# Reshaping a nanobody against a helical cytoplasmic protein

The target was a cytoplasmic protein, or possibly one domain of it, and the binder was a 122-residue nanobody (VHH).

Target sequence: MNYQGNEKMRDDVAEIANELYELWQKVERFEKEYGFNSTNLADRLAGRLVGTMGPKLAELNRFMADVDFQFQD

Starting nanobody: QVQLAESGGGLVQAGGSLRLSCAASGRGTEIKTMGWFRQAPGKERDFVAGIIWGSGSTYYADSVKGRFTITRDNYKNTLYLQMDSLKPEDTAVYYCKGHFLPIRAGMYIYVWGQGTLVTVSS

Backbone model:
């Protein structure tokens, strides 16, 4: 791990990765509340559909981590 | 939730030594890398030292190489920075930073500690 010369850029990458994780948590809560905990059929459908964003956000987060990894020695 | 807590900062005379600690806490997480950064008044936050948790490989900024030693304790999930031969220019708030893999979802997060002040007087 070597931050010299690239500290700001790598911090910016880390911030994007963290924001993707925070958004993933919001999607997870939405899916739980509407997709699993609601008795309303429309809520359950919306929650399950929105929940499919979860894996996509995880993939984007891992992409950002891979970008950061390219600058390790 | 992963949290980092630094300790060990304080006031020391030039030529003296301090040991900083950073305890990582959080259920269901894997530490990938950890490191120390510092910020002097009016300056940007600078890299000091880092460690790859699994291999134990270490890296140092040129300004501290030979004077500072980064180590880890796997059992306590704690990072250390031994600072020897301290100089007034080492005066800064020292931050611990970690790169973690929360086991849920296979995602990565980066966490900063709150910082600990080190003051080196001449």
């Amino acid at each position: 791990m070597n931050y010299q010369g690239n500290e700001k850029m790598r911090d910016d990458v880390a911030e994007i990765a963290n924001e993707l994780y925070e958004l993933w948590q919001k999607v997870e809560r939405f899916e739980k509340e509407y997709g699993f905990n609601s008795t309303n059929l429309a809520d359950r459908l919306a929650g399950r559909l929105v929940g499919t964003m979860g894996p996509k956000l995880a993939e984007l987060n891992r992409f950002m981590a891979d970008v950061d990894f390219q600058f390790q020695d | 939730q992963v949290q980092l807590a630094e300790s060990g900062g304080g006031l020391v005379q030039a030529g003296g030594s301090l040991r900083l600690s950073c305890a990582a806490s959080g259920r269901g997480t894997e530490i990938k890398t950890m490191g120390w950064f510092r910020q002097a008044p009016g300056k940007e936050r600078d890299f000091v030292a880092g460690i790859i948790w699994g291999s134990g490989s270490t890296y140092y900024a040129d300004s501290v190489k030979g004077r500072f030693t980064i180590t880890r304790d796997n059992y306590k999930n704690t990072l250390y920075l031994q600072m020897d031969s301290l100089k007034p220019e080492d005066t800064a708030v020292y931050y611990c930073k970690g790169h973690f893999l929360p086991i849920r979802a296979g995602m990565y997060i980066y966490v900063w500690g709150q910082g600990t002040l080190v003051t080196v007087s001449s």

All structures and binding effects here are a model's predictions, presumably reasonable, and none was measured. Numbering runs sequentially along each chain and follows no antibody scheme.

The starting design laid CDR3 across the target's helices. Binder P102, M107 and I109 gathered around target Y21, while A105 and M107 rested against target W24. Binder Y108 covered target R62 and A65, and binder Y110 lay on target A14 and A17 and hydrogen-bonded to D68. The CDR3 backbone made hydrogen bonds to target N18, N61 and R62, and salt bridges joined binder K97 to target D11 and binder R104 to target E28. Outside CDR3, binder T33 touched target M1, and framework F37 and F47 met target Y3.

Each trial was compared with the parent, the best design up to that point, and only improvements were carried forward.

## Trial 1: position 105

Taken on its own, A to P at position 105 appeared to disfavor binding in the prediction. This CDR3 alanine had rested on target W24 and made a backbone hydrogen bond to target R62, and the variant could not be placed reliably. Proline restricts the backbone, which may have been awkward in this parent's loop.

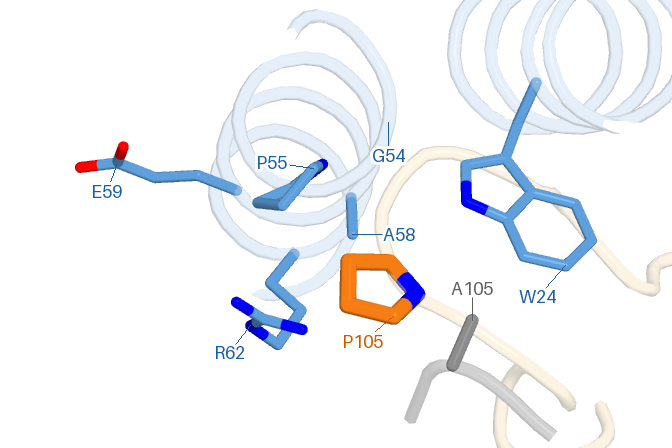
A to P at 105 near target W24 and R62, with the variant laid onto the parent's pose; in close-ups the old side chain is gray, the new one orange and target residues blue. Each close-up shows one of several predicted models, with close polar atoms joined by dashes; the text goes by what most predictions agree on, which may be fewer bonds.

## Trial 2: position 109

Compared with the parent, the binder carrying I to H at position 109 showed a predicted loss of affinity. The CDR3 isoleucine had lain against target Y21, and with histidine the model found no convincing arrangement. A flat, polar imidazole was probably a poor replacement for an aliphatic group there.

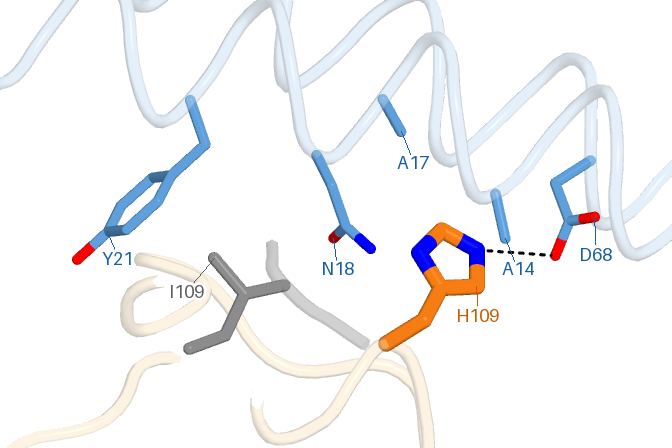
I to H at 109, with target N18, Y21 and D68.

## Trial 3: position 109

Bearing I to L at position 109, the binder was predicted to bind with about unchanged strength. Leucine kept the contact with target Y21. Set beside the histidine result, this suggested that hydrophobic character mattered more here than the position of the branch.

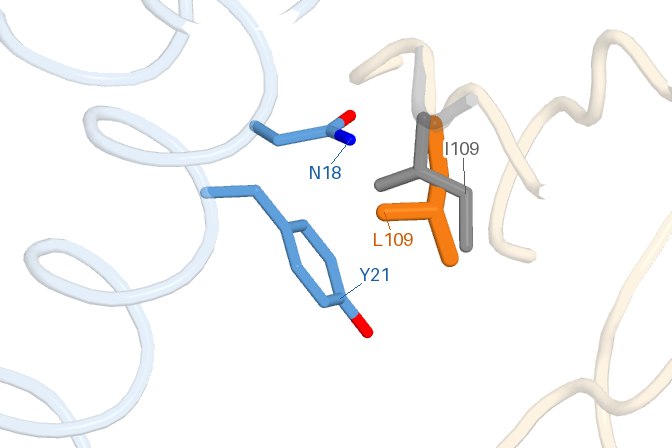
I to L at 109, with target N18 and Y21.

## Trial 4: position 107

With M to L at position 107, predicted binding went down. The CDR3 methionine had reached target Y21, W24, A58 and N61, whereas the leucine variant had no trustworthy placement. Leucine is also hydrophobic, so shape was the likely problem: a slender, flexible chain can fit where a shorter, forked one cannot.

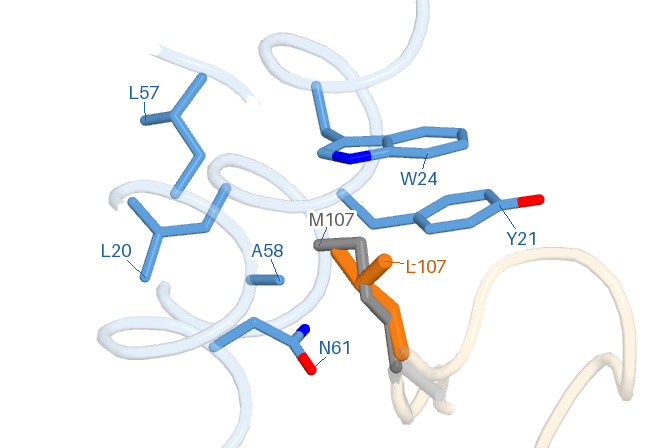
M to L at 107, among target Y21, W24, A58 and N61.

## Trial 5: position 102

By itself, P to I at position 102 appeared to favor binding strongly in the model, and this variant became the parent. Both residues touched target Y21, so the contacts alone did not explain the gain. Isoleucine may have covered the ring better, or removing proline may have let CDR3 settle differently.

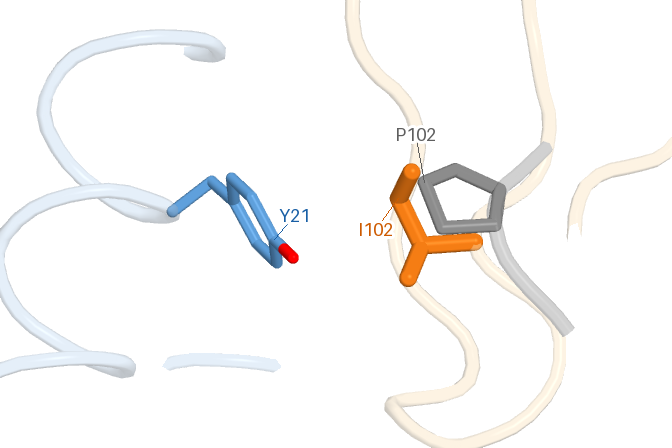
P to I at 102, beside target Y21.

## Trial 6: position 105

Against the new parent, the binder carrying A to P at position 105 showed essentially no change in computed affinity. Proline kept the contact with target W24. Binder R104 lost its hold on target W24 and E28, while binder T33 picked up target M1. This parent already lacked the backbone bond from position 105 to target R62, perhaps leaving proline less to disturb than in trial 1.

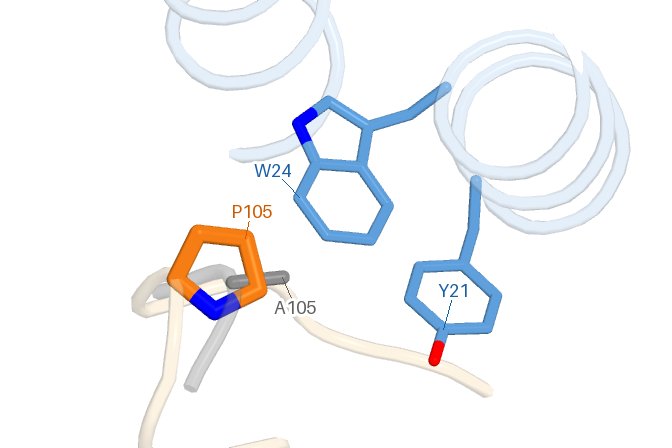
A to P at 105, with target Y21 and W24.

## Trial 7: positions 33, 51 and 104

Bearing T to S at position 33, I to V at position 51 and R to Q at position 104, the binder was expected to bind about as strongly as the parent. In CDR1, position 33 traded a glancing contact with target Q72 for one with M1, which V51 in CDR2 also grazed. Glutamine at 104 gave up target W24 and the E28 salt bridge. Elsewhere, binder F47 met target E7, and binder D62 made a backbone hydrogen bond to target Q4. Either the salt bridge was worth little or these gains offset its loss.

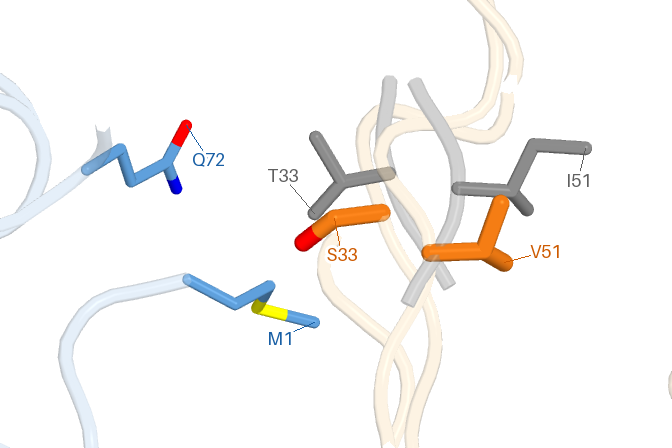
T to S at 33 and I to V at 51, with target M1 and Q72.

## Trial 8: position 99

With H to I at position 99, predicted binding went up, and the substitution was kept. The histidine, early in CDR3, had made no lasting contact with the target. Isoleucine reached target F69, and burying a nonpolar side chain against that ring plausibly accounted for the gain.

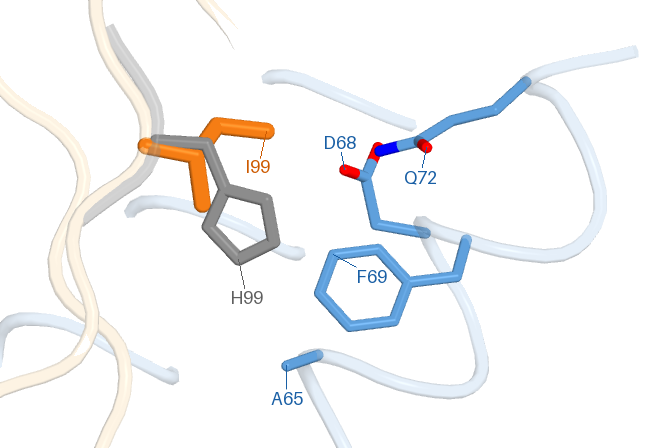
H to I at 99, with target A65, D68, F69 and Q72.

## Trial 9: position 59

On its own, Y to I at position 59 appeared binding-neutral in the model. The CDR2 tyrosine had only brushed target M1, whereas isoleucine lay against both M1 and D73. These are the two ends of the target chain, where mobility may have made extra contact worth little.

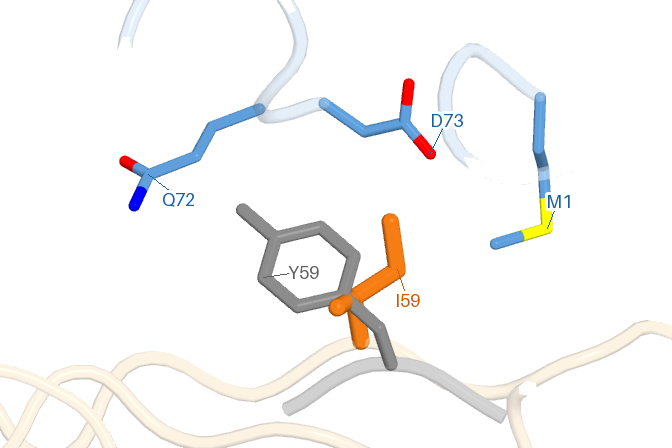
Y to I at 59, with target M1, Q72 and D73.

## Trial 10: position 32

Relative to the parent, the binder carrying K to R at position 32 showed no real change in predicted affinity. The substitution preserved a positive charge in CDR1, and neither side chain engaged the target steadily.

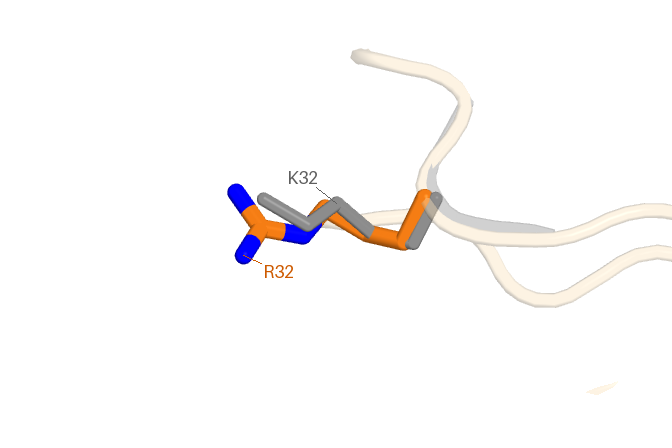
K to R at 32, with no target residue close enough to draw.

## Trial 11: position 105

Bearing A to P at position 105, now alongside I99 and I102, the binder was computed to bind with much the same strength. Proline again sat on target W24, and binder R104 again let go of target W24 and E28. That this cost nothing evident suggested the salt bridge was dispensable.

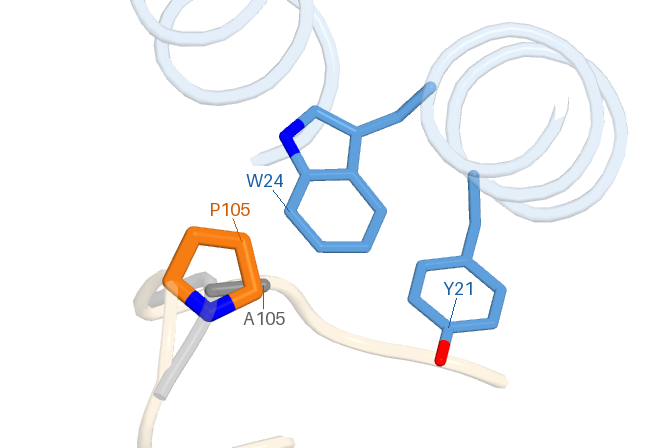
A to P at 105, shown with target Y21 and W24.

## Trial 12: position 55

With S to D at position 55, predicted binding stayed put. Neither residue at this CDR2 position made sustained contact with the target, so the added negative charge presumably faced solvent.

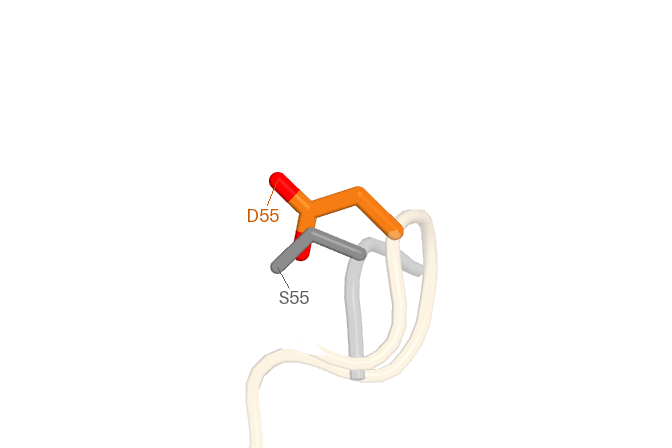
S to D at 55, with no target residue near enough to show.

## Trial 13: positions 97, 105 and 110

Taken together, K to A at position 97, A to I at position 105 and Y to T at position 110 appeared to disfavor predicted binding severely. In the parent, K97 had hydrogen-bonded to target Y3, A105 had touched target W24, and Y110 had engaged target A14, A17, N18 and D68. The variant could not be docked with confidence. Losing the broad tyrosine ring and its reach to D68 was a plausible cause, but the shortened 97 or bulkier 105 could also have been responsible.

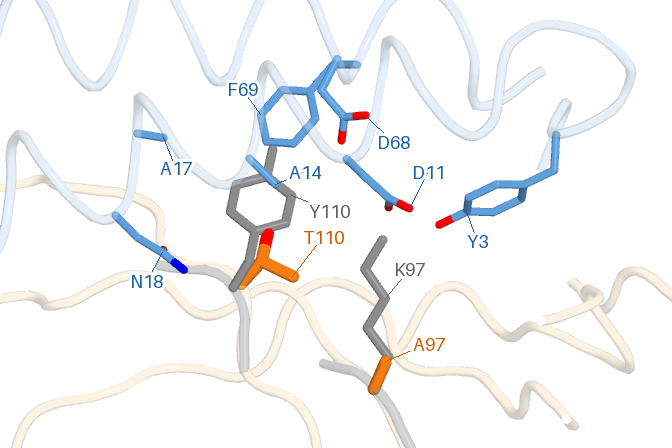
Y to T at 110 and K to A at 97 near target Y3, A14, A17 and D68, with the variant laid onto the parent's pose.

## Trial 14: positions 104, 107 and 108

Compared with the parent, the binder carrying R to G at position 104, M to R at position 107 and Y to R at position 108 showed a large predicted loss of affinity. No dependable binding geometry emerged. R104 had held target W24 and E28, M107 had nestled among target L20, Y21, W24, A58 and N61, and Y108 had covered target R62, A65 and F69. Arginines would bring charge into a largely nonpolar pocket and next to target R62, while glycine could loosen the loop, though none was tested separately.

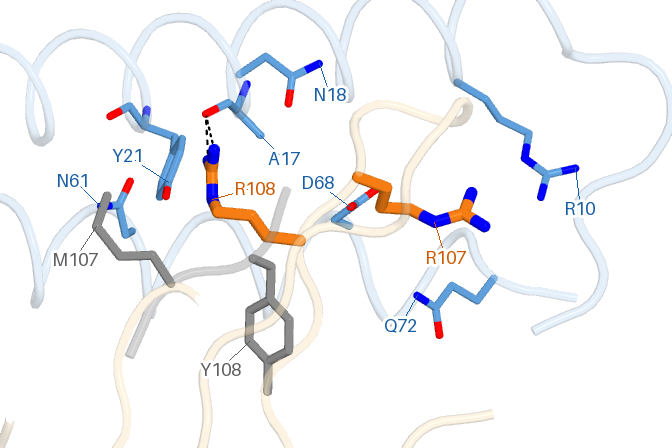
Y to R at 108 and M to R at 107, with target residues including Y21, N61 and D68.

## Trial 15: positions 52, 57 and 102

Bearing I to T at position 52, S to D at position 57 and I to V at position 102, the binder was predicted to bind about as well as before. In CDR2, threonine lost a faint contact with target Q72, and position 57 stayed clear of the target. Valine still met target Y21, suggesting that a smaller beta-branched residue could serve at 102.

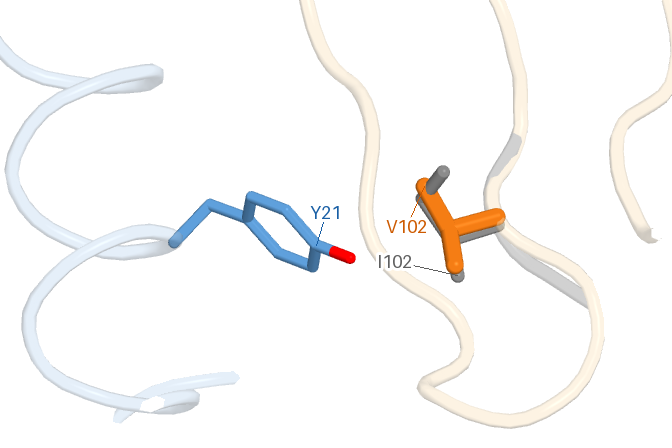
I to V at 102, beside target Y21.

## Trial 16: position 97

With K to W at position 97, predicted binding went down sharply. The lysine's hydrogen bond to target Y3 disappeared, and the binder shifted so that tryptophan lay on target Y21. The bulky indole probably could not be accommodated in the original arrangement, and its new aromatic contact did not compensate.

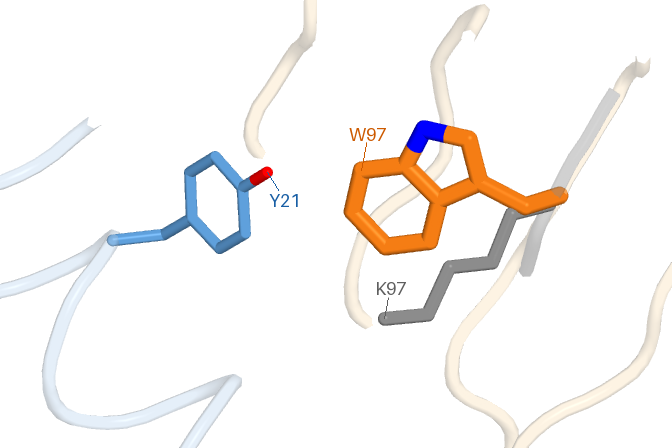
K to W at 97 beside target Y21, with the parent laid onto the new pose.

## Trial 17: positions 32, 52 and 55

Taken together, K to R at position 32, I to R at position 52 and S to D at position 55 appeared to favor binding in the prediction, and all three were kept. R32 now lay against target F69. R52 hydrogen-bonded to the backbone of target Q72, which isoleucine had merely skimmed, and D55 remained out of contact. Binder F47 also gained target D73, and binder Y59 gained target Q72. The substitutions at 32 and 55 had each been neutral alone, which pointed toward R52, but it was never isolated and the effect may have needed the combination.

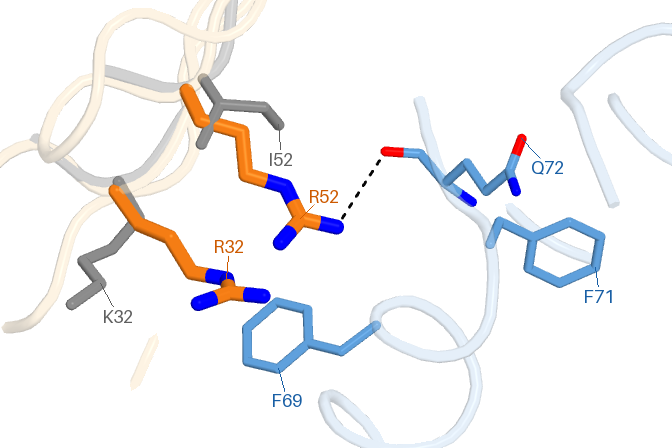
I to R at 52 and K to R at 32, with target F69, F71 and Q72.

## The final design

The best design came from trial 17 and carried R32, R52, D55, I99 and I102. It was predicted to bind far better than the start, with a confidently modelled interface.

Final nanobody: QVQLAESGGGLVQAGGSLRLSCAASGRGTEIRTMGWFRQAPGKERDFVAGIRWGDGSTYYADSVKGRFTITRDNYKNTLYLQMDSLKPEDTAVYYCKGIFLIIRAGMYIYVWGQGTLVTVSS

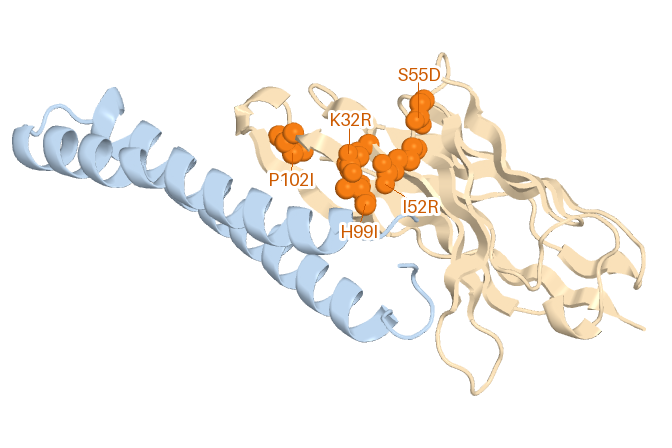
The final complex, with the target pale blue, the binder pale orange and side chains that differ from the start as orange spheres.

## What this target wants from a binder

The predictions favored a nonpolar CDR3 surface around target Y21 and W24: isoleucine or probably valine at binder position 102, methionine at 107, and isoleucine or leucine at 109. They also favored isoleucine at 99 against target F69 and, as a set with D55, arginines at 32 and 52 reaching target F69 and the Q72 backbone.

Binder Y108 and Y110 made broad contacts and seemed worth keeping, although they were changed only in combinations. So did K97 and the framework phenylalanines at 37 and 47, all beside target Y3, though those two rings were never varied. Positions 55, 59 and 104 looked tolerant, and binder D46 sat near the like charge of target E7, an untested possible repulsion.

The predictions argued against histidine at 109, leucine at 107, tryptophan at 97, and sweeping changes that replaced the CDR3 tyrosines with small or charged residues. Proline at 105 was tolerated only once I102 was present, and it never brought a predicted gain.